The target is cysteine dioxygenase from Pseudomonadota.

Target sequence: MPTGENEVAFSLKEFVLEARSAAAEEHPVAAVNNLMVQTFADPDAIAAAVRPFGTGDETLYEDEQVSVYWVSFAPHELVPPHNHKMPAFLGVYQGVEINRLYRRARTGSLEEIKQKRLLPGDTLSLGGEGIHAVYAEGDAPSLGLHVYLGSLSTIERELFDSETGESMSFTTENYHKLVRPLD

Starting nanobody, numbered sequentially along the chain: QVQLVESGGGMVQPGGSLRLSCAASGFAFEFNALSWVRRAPGKGPEWVSTIDDFDGRTSYADSVKGRFTISRDNAKNTLYLQMNSLKPEDTALYYCTAHVKLLLYGEGVEIDYWGQGTQVTVSS

Folding the sequences together gives this model.
């Protein structure tokens, strides 16, 4: 006989439903941030419920109001500096993720102002103009869940050349022009 | 790597039943719509049934309505097709398919994955 179960394993589908609900609240930035902090308080529960996927960033849900992604960053590949043009909420549940944060100088150059080392359970939020580059530290990928307040796959957003500060559209072609050795 | 592996095919008499399975891996199974498609000898692919991702809504080709039931078990990453009241016209190679949405290098991409198929033969 199954017992009356009071333990609820982490559910990725329930997380998506909660993110959609939070995005519809009166103060969606605060609501999504709270959801992320609460969800990632137990990163091992996420890791136990979610098997790594093998291809790109997986779309779990997307509409005009909110996007939810499963995300993996590689240890040998630096994602170039970029923005999201919408509030972005990142959480790490496995591996170690380095976020290099940038500011544009008045002259147009790009200045790295800090690095954030995210461990399992850590979260990070970025405003629409926030610029970051991302990679996994060590020999294993970082695994995370991301929420965006908008439609990430359809927004026109920017990549940046870290040496010149030049901005360009975030496209596959421009991404490959900006790939640099990680050192 | 995405894999879809069908099983449960075989030979059966008219009026019989079979249950097909499709074991899936390498993508977010519960977040993607899944379908069965069949190819009869000498014919092109024919859509059979789809089960949606979030609400579990199902749809069927007219030729199989009331006889076939699509279902999924998200805990096991497995898609099923229960086939009842089988007819000779149901003889075909049955494929499991998945429609996967990704964000690659900043761009949305939709990919259809197919299994190798499992043979169903309905004959006297």
């Amino acid at each position: 006989m199954p017992t009356g179960e009071n333990e609820v394993a982490f559910s990725l589908k329930e997380f998506v439903l909660e993110a959609r609900s939070a995005a519809a609240e009166e103060h969606p930035v605060a609501a999504v941030n709270n959801l992320m902090v609460q969800t990632f308080a137990d990163p091992d529960a996420i890791a136990a419920a979610v098997r790594p996927f093998g291809t790109g960033d997986e779309t779990l849900y997307e509409d005009e109001q909110v996007s939810v992604y499963w995300v993996s960053f590689a240890p040998h590949e630096l994602v170039p500096p970029h923005n999201h043009k919408m509030p972005a909420f990142l959480g790490v549940y496995q591996g170690v993720e380095i976020n290099r944060l940038y500011r544009r100088a008045r002259t147009g150059s790009l200045e790295e102002i800090k690095q954030k080392r995210l461990l399992p359970g850590d979260t990070l939020s970025l405003g629409g103009e926030g610029i970051h580059a991302v990679y996994a530290e060590g020999d294993a990928p970082s695994l995370g869940l991301h929420v965006y307040l908008g439609s990430l796959s359809t927004i026109e957003r920017e990549l940046f050349d870290s040496e010149t500060g030049e901005s360009m559209s975030f496209t596959t072609e421009n991404y490959h022009k900006l790939v640099r050795p990680l050192d | 790597q995405v894999q879809l592996v069908e099983s449960g095919g075989g030979m059966v008499q008219p009026g019989g039943s079979l249950r097909l399975s499709c074991a899936a891996s390498g993508f977010a199974f519960e977040f993607n719509a899944l379908s069965w498609v069949r190819r009869a000898p000498g014919k092109g692919p024919e859509w059979v049934s789809t089960i949606d991702d979030f609400d579990g809504r199902t749809s069927y080709a007219d030729s199989v309505k009331g006889r076939f039931t699509i279902s999924r078990d998200n805990a096991k990453n497995t898609l099923y097709l229960q086939m009842n009241s089988l007819k000779p016209e149901d003889t075909a190679l049955y494929y499991c398919t998945a429609h996967v949405k990704l964000l690659l290098y900043g761009e949305g991409v939709e990919i259809d994955y197919w299994g190798q198929g499992t043979q169903v033969t309905v004959s006297s």

All complexes described here were modelled, so both the structures and the binding outcomes are predictions rather than measurements.

The first variant was K101->H in the binder's CDR3, where the lysine shared a backbone-to-backbone hydrogen bond with target T59. Here's what the swap did: it lowered predicted affinity, so the starting design remained the baseline. Histidine kept that bond, added another and packed against T59, so the contacts don't explain the loss.

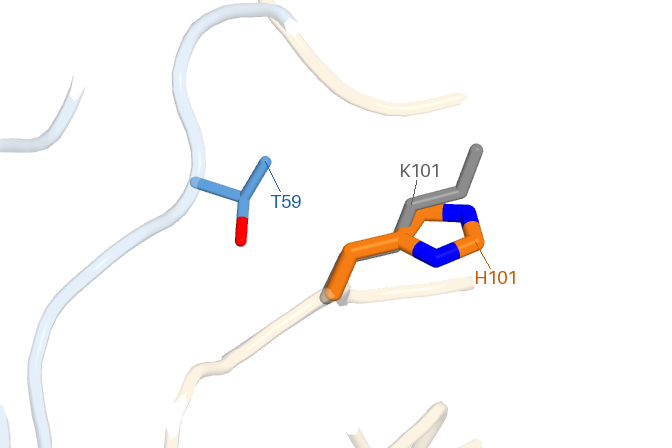
Close-up of K101->H beside target T59, with the old side chain gray, the new one orange and target residues blue. Dashes in these pictures mark polar contacts in a single prediction; the text goes by what most predictions agree on, which may be fewer bonds.

Next came K101->R, L102->I and L104->V. K101 had bonded to target T59, L102 had rested against T55 and E58, and L104 against G56. The predicted verdict was a severely impaired binder. It could not be placed reliably on the target. Two beta-branched residues might have distorted CDR3, but no single swap could be blamed.

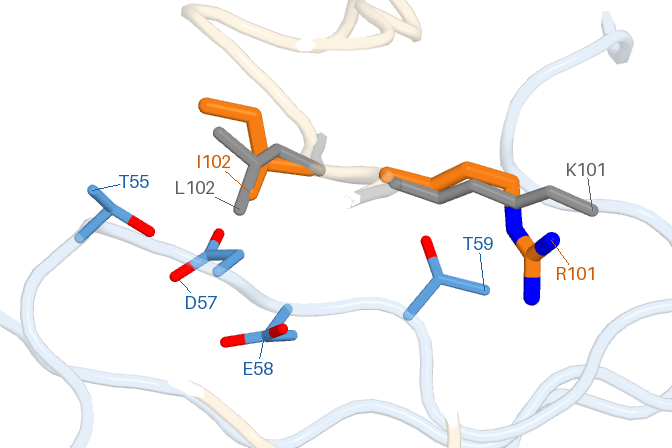
L102->I and K101->R, with target T55, D57, E58 and T59.

F54->W in CDR2 was paired with L102->K. The phenylalanine had touched target K13 and V16, and the leucine T55 and E58. When introduced together, the swaps improved predicted binding, and both entered the baseline. W54 additionally reached target L17 and Y61, while K102 formed a salt bridge with E58. Elsewhere, binder N77 gained a hydrogen bond to target R51. The larger ring, the complementary charge or both could have helped.

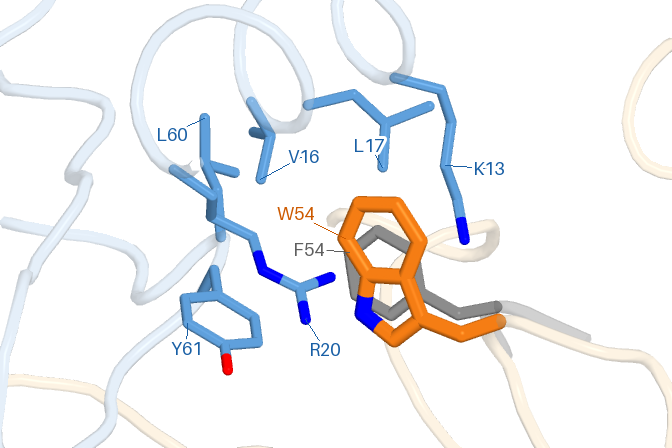
F54->W, with target K13, V16, L17, R20, L60 and Y61.

G26->N and G106->V replaced glycines that had only grazed the target, G26 at F53 and G106 at R157 and F170. With these swaps, the binder was predicted to hold the target far less firmly. N26 added little, while V106 packed against target F170, T171, T172 and Y175. Its neighbours Y105 and E107 lost their packing with target H176 and T171, suggesting that valine made room for itself at the loop's expense.

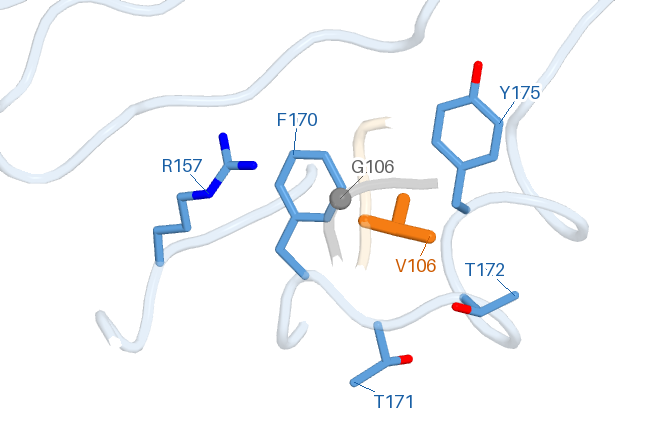
G106->V, with target R157, F170, T171, T172 and Y175.

Another variant combined A28->K, V100->E and Y105->E. A28 had sat against target F53, V100 had brushed E58, and Y105 had lain against T172, Y175 and H176. For this binder, the combination greatly hindered predicted binding. No dependable pose emerged. Losing the aromatic ring and putting an acid near target E58 were both plausible causes.

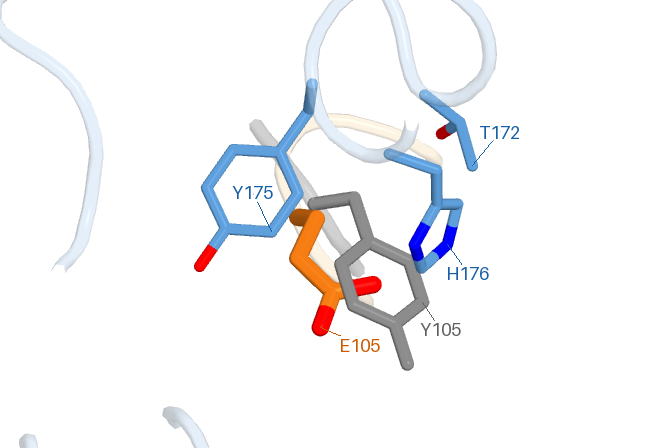
Y105->E, with target T172, Y175 and H176.

F31->E was tried with K102->D. F31 had nestled among target L12, K13, V16 and L60, and K102 had paired with E58. In the modelled complex, this was a strongly affinity-reducing change. The binder's placement was too uncertain to read contacts from. The likely trouble was a charge entering a largely hydrophobic patch, an acid facing another acid, or both.

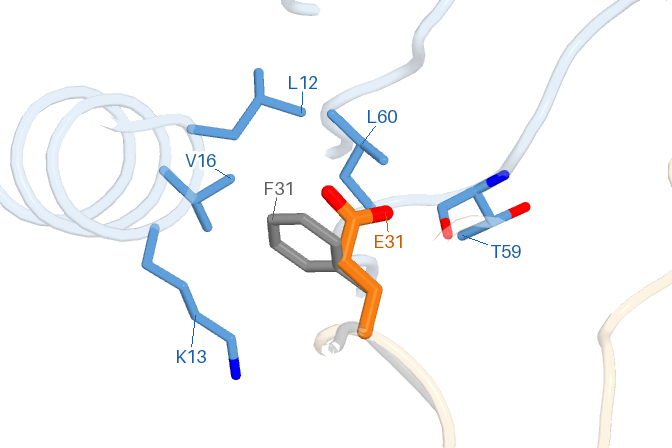
F31->E laid onto the earlier design's pose, with target L12, K13, V16, T59 and L60.

Then came D53->L, W54->Y and G108->Y. The backbone of D53 had bonded to target K13, W54 had covered K13, V16, L17 and Y61, and G108 had skimmed S153. What the trio did was lower predicted affinity. L53 made no lasting contact, Y54 kept only K13, and Y108 packed against S153. New hydrogen bonds to target G54 and T55 came alongside losses at K13 and R51. The smaller footprint at binder position 54 may have contributed.

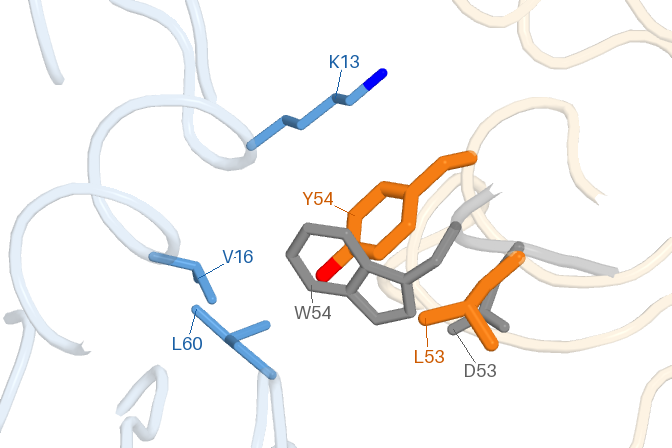
W54->Y and D53->L, with the old binder laid onto the new pose beside target K13, V16 and L60.

A28->R changed a CDR1 alanine that had packed only against target F53. The computed verdict was an improved binder, which became the baseline. Arginine lay along target L12, F53 and E58, hydrogen-bonded to the R51 backbone and formed a salt bridge with E58. Binder K102 lost its own bridge to E58, and N77 its bond to R51. Arginine's long stem and charged tip apparently suited this mixed hydrophobic and acidic site well enough to outweigh both losses.

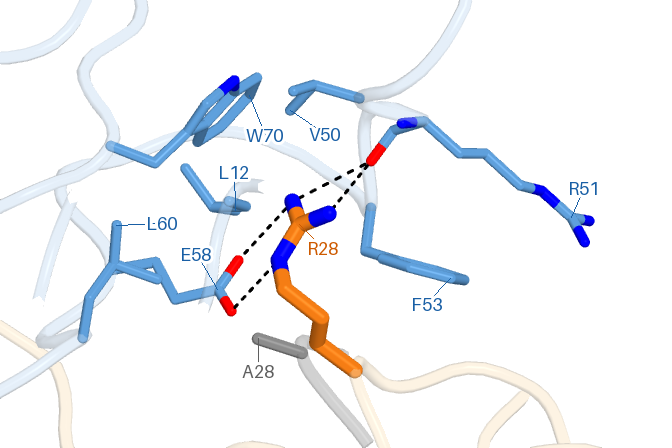
A28->R, with target L12, V50, R51, F53, E58, L60 and W70.

D52->S, D55->E and Y105->H went in together. Neither aspartate had touched the target consistently, while Y105 had contacted T172, Y175 and H176. Once introduced, the swaps improved predicted binding, and all three were carried forward. S52 still had no steady partner, E55 formed a salt bridge with target R20, and H105 kept T172 and Y175 but not H176. Binder E30 let go of target K13, and F31 of V16. Glutamate's extra reach looked the likeliest benefit, though this variant did not isolate it.

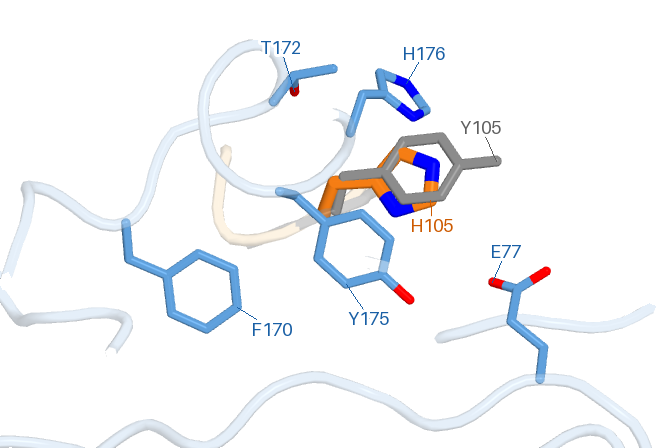
Y105->H, with target E77, F170, T172, Y175 and H176.

The next variant carried R28->L, F31->W and E107->N. R28 had engaged target L12, R51, F53 and E58; F31 had touched L12, K13 and L60; and E107 had packed against T171 and bonded to T172. With these swaps, the modelled binder held the target much less firmly. L28 packed against F53, E58 and W70 but lacked the salt bridge, W31 added V16, and N107 kept only a hydrogen bond to T172. The bridge from binder E55 to target R20 also vanished. The new packing probably could not repay the lost polar interactions.

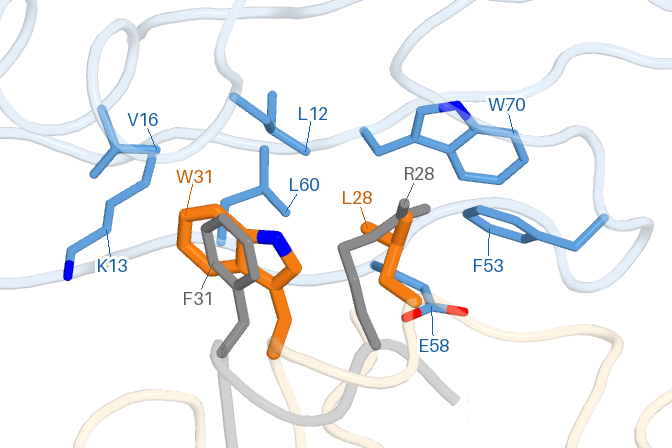
R28->L and F31->W, with target L12, K13, V16, F53, E58, L60 and W70.

R28->A put alanine back in place of the arginine contacting target L12, R51, F53 and E58. For this binder, the swap hindered predicted binding. Alanine reached only F53, and binder E55 lost its bridge to target R20, although some packing returned elsewhere. This supported the idea that arginine's reach and charge still mattered in the newer baseline.

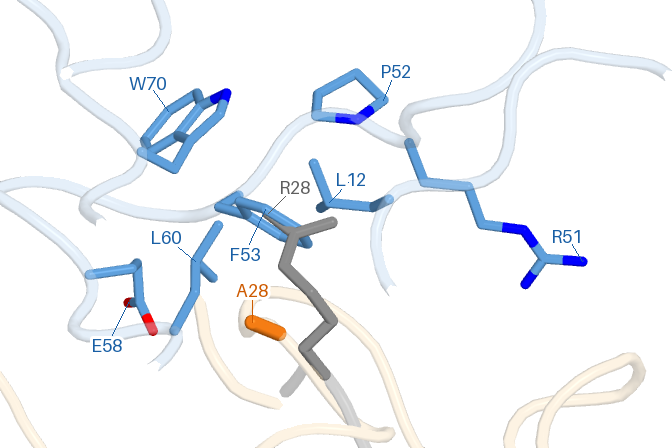
R28->A, with target L12, R51, P52, F53, E58, L60 and W70.

W54->D came with G108->L. The tryptophan had leaned on target K13 and V16, and the glycine had scarcely met S153. In the computed complex, this was an affinity-reducing change. D54 found no stable partner, L108 only brushed target T59 and S153, and the salt bridge to R20 disappeared. Taking the large ring off the target helix seemed the more likely cause.

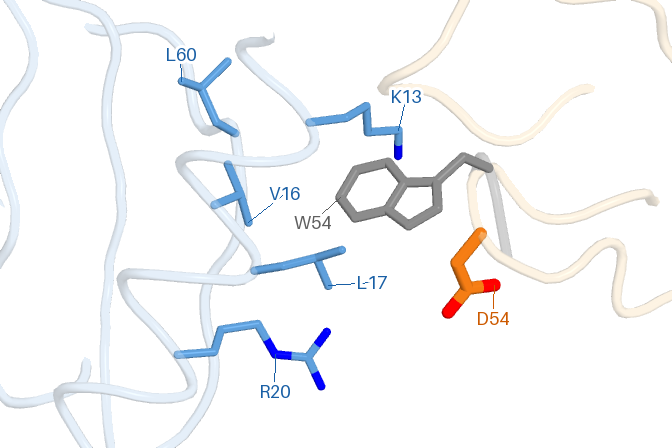
W54->D, with target K13, V16, L17, R20 and L60.

D53->G altered a CDR2 residue with no persistent target contact in this baseline. Here's what it did: it left predicted affinity about the same, and the baseline kept D53. Glycine made no steady contact either, though binder W54 picked up target L17, Y61 and a hydrogen bond to the L60 backbone. The aspartate side chain appeared dispensable.

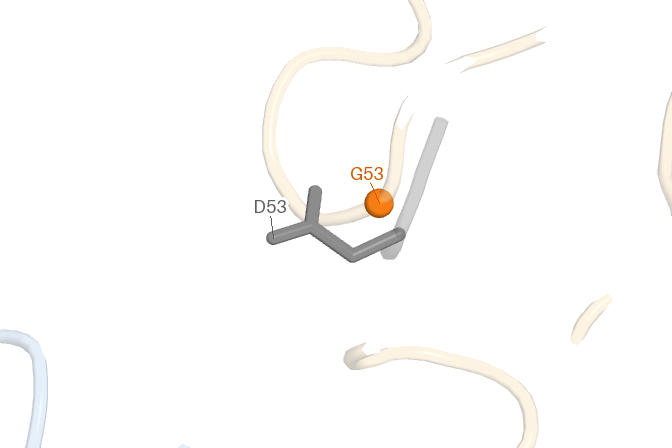
D53->G, with no target residue close enough to draw.

D112->T changed a CDR3 residue that had no regular partner on the target. The predicted verdict was a roughly equivalent binder, and the swap was not kept. Threonine also stayed clear, presumably because this position lay outside the interface.

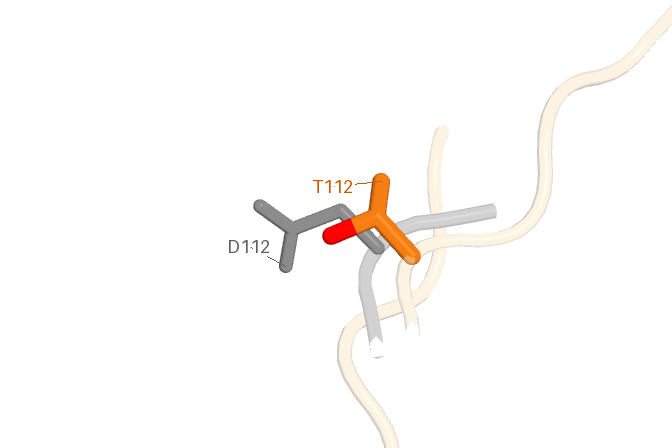
D112->T, with no target residue near enough to show.

F31->V, E55->R and K101->R were combined next. F31 had packed against target L12, K13 and L60, E55 had paired with R20, and K101 had held T59. When introduced, the swaps severely impaired predicted binding. The binder adopted a different pose, with V31 on target P141 and R55 just grazing Q94. R101 contacted target R51, F53 and G54, bringing its positive charge close to that of R51. A smaller hydrophobic anchor and a reversed charge opposite R20 may have undone the original arrangement.

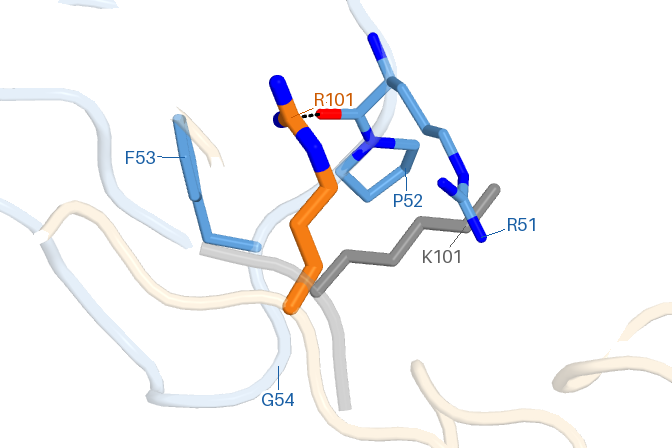
K101->R, with the old binder laid onto the new pose beside target R51, P52, F53 and G54.

F31->L on its own replaced the ring lying against target L12, K13 and L60. With leucine, the binder was expected to hold the target far less firmly. L31 touched the same residues, and binder W54 even gained target L17 and Y61, so the contacts alone don't account for the drop. Phenylalanine's flat ring may simply have filled the patch better.

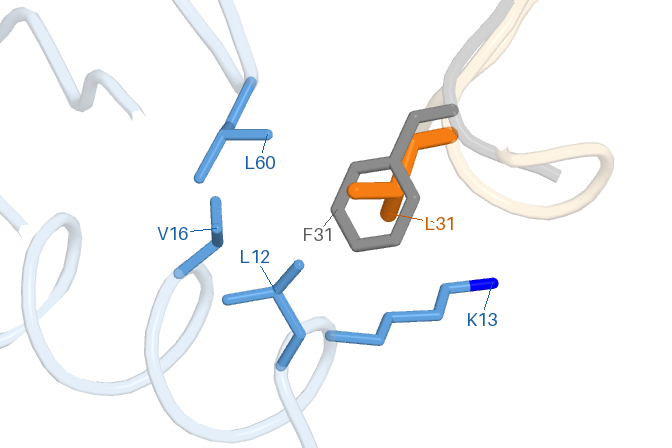
F31->L, with target L12, K13, V16 and L60.

E55->N exchanged the glutamate paired with target R20 for a shorter, neutral amide. For this binder, that hindered predicted binding. N55 made no lasting contact, and its neighbours' gains at target K13 and L17 did not compensate. This single swap suggested that the salt bridge itself was valuable.

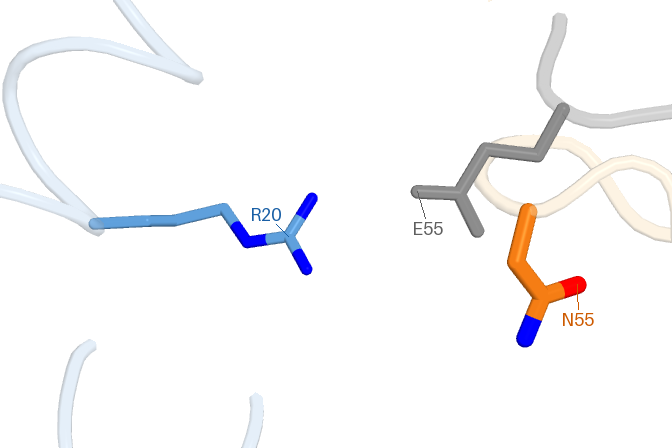
E55->N, with target R20.

G106->L replaced the glycine that lightly touched target R157 and F170. In the modelled complex, it was a sharply affinity-reducing change. Leucine packed against target H82 and F170, and its backbone bonded to R157. However, binder L103 came away from target L152 and S153, and L104 lost its backbone bond to T172. As with valine, a side chain here seemed to disturb the surrounding loop.

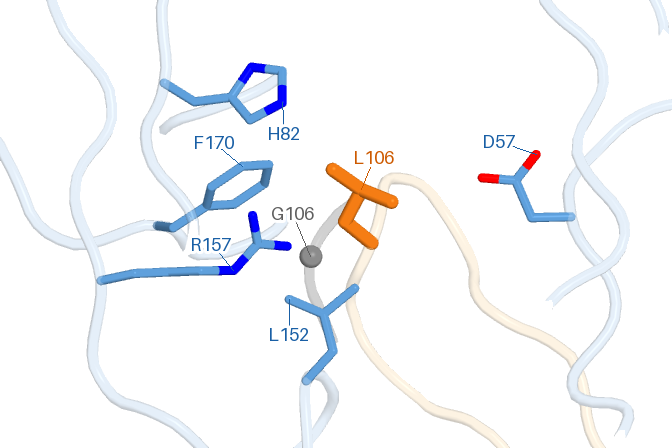
G106->L, with target D57, H82, L152, R157 and F170.

The best design overall carried A28->R, D52->S, F54->W, D55->E, L102->K and Y105->H. It was predicted to bind far better than the start, with a confidently modelled interface.

Its sequence: QVQLVESGGGMVQPGGSLRLSCAASGFRFEFNALSWVRRAPGKGPEWVSTISDWEGRTSYADSVKGRFTISRDNAKNTLYLQMNSLKPEDTALYYCTAHVKKLLHGEGVEIDYWGQGTQVTVSS

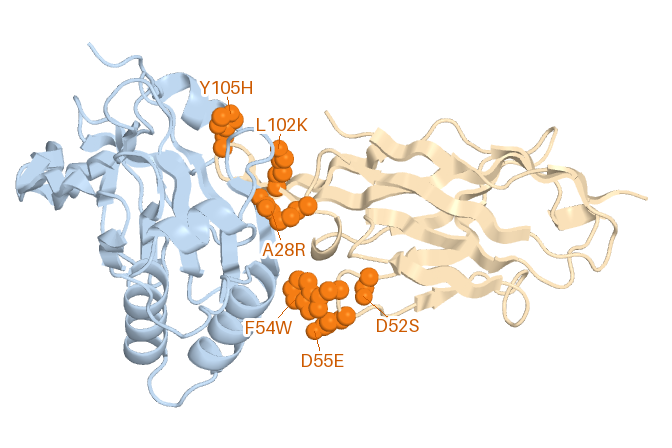
The whole final complex, with the target pale blue, the binder pale orange and side chains that differ from the start as orange spheres.

In CDR1, the predictions favored arginine at 28, to span target L12 and F53 and pair with E58, and phenylalanine at 31 against L12, K13 and L60. In CDR2, they favored glutamate at 55 to reach target R20, and probably tryptophan at 54 against K13 and V16, although 54 was never changed alone.

In CDR3, the favored design used the backbones of K101, L103 and L104 to bond to target T59, D57 and T172, with L103 also packing against Y69, L152 and S153. It kept a ring at 105 against target T172 and Y175, glycine at 106, and glutamate at 107 bonded to T172.

The predictions argued against bulk at binder position 106, histidine at 101, replacing F31 even with leucine, and removing the charges at 28 or 55. Extra contacts alone were a poor guide, especially when neighbouring residues lost theirs.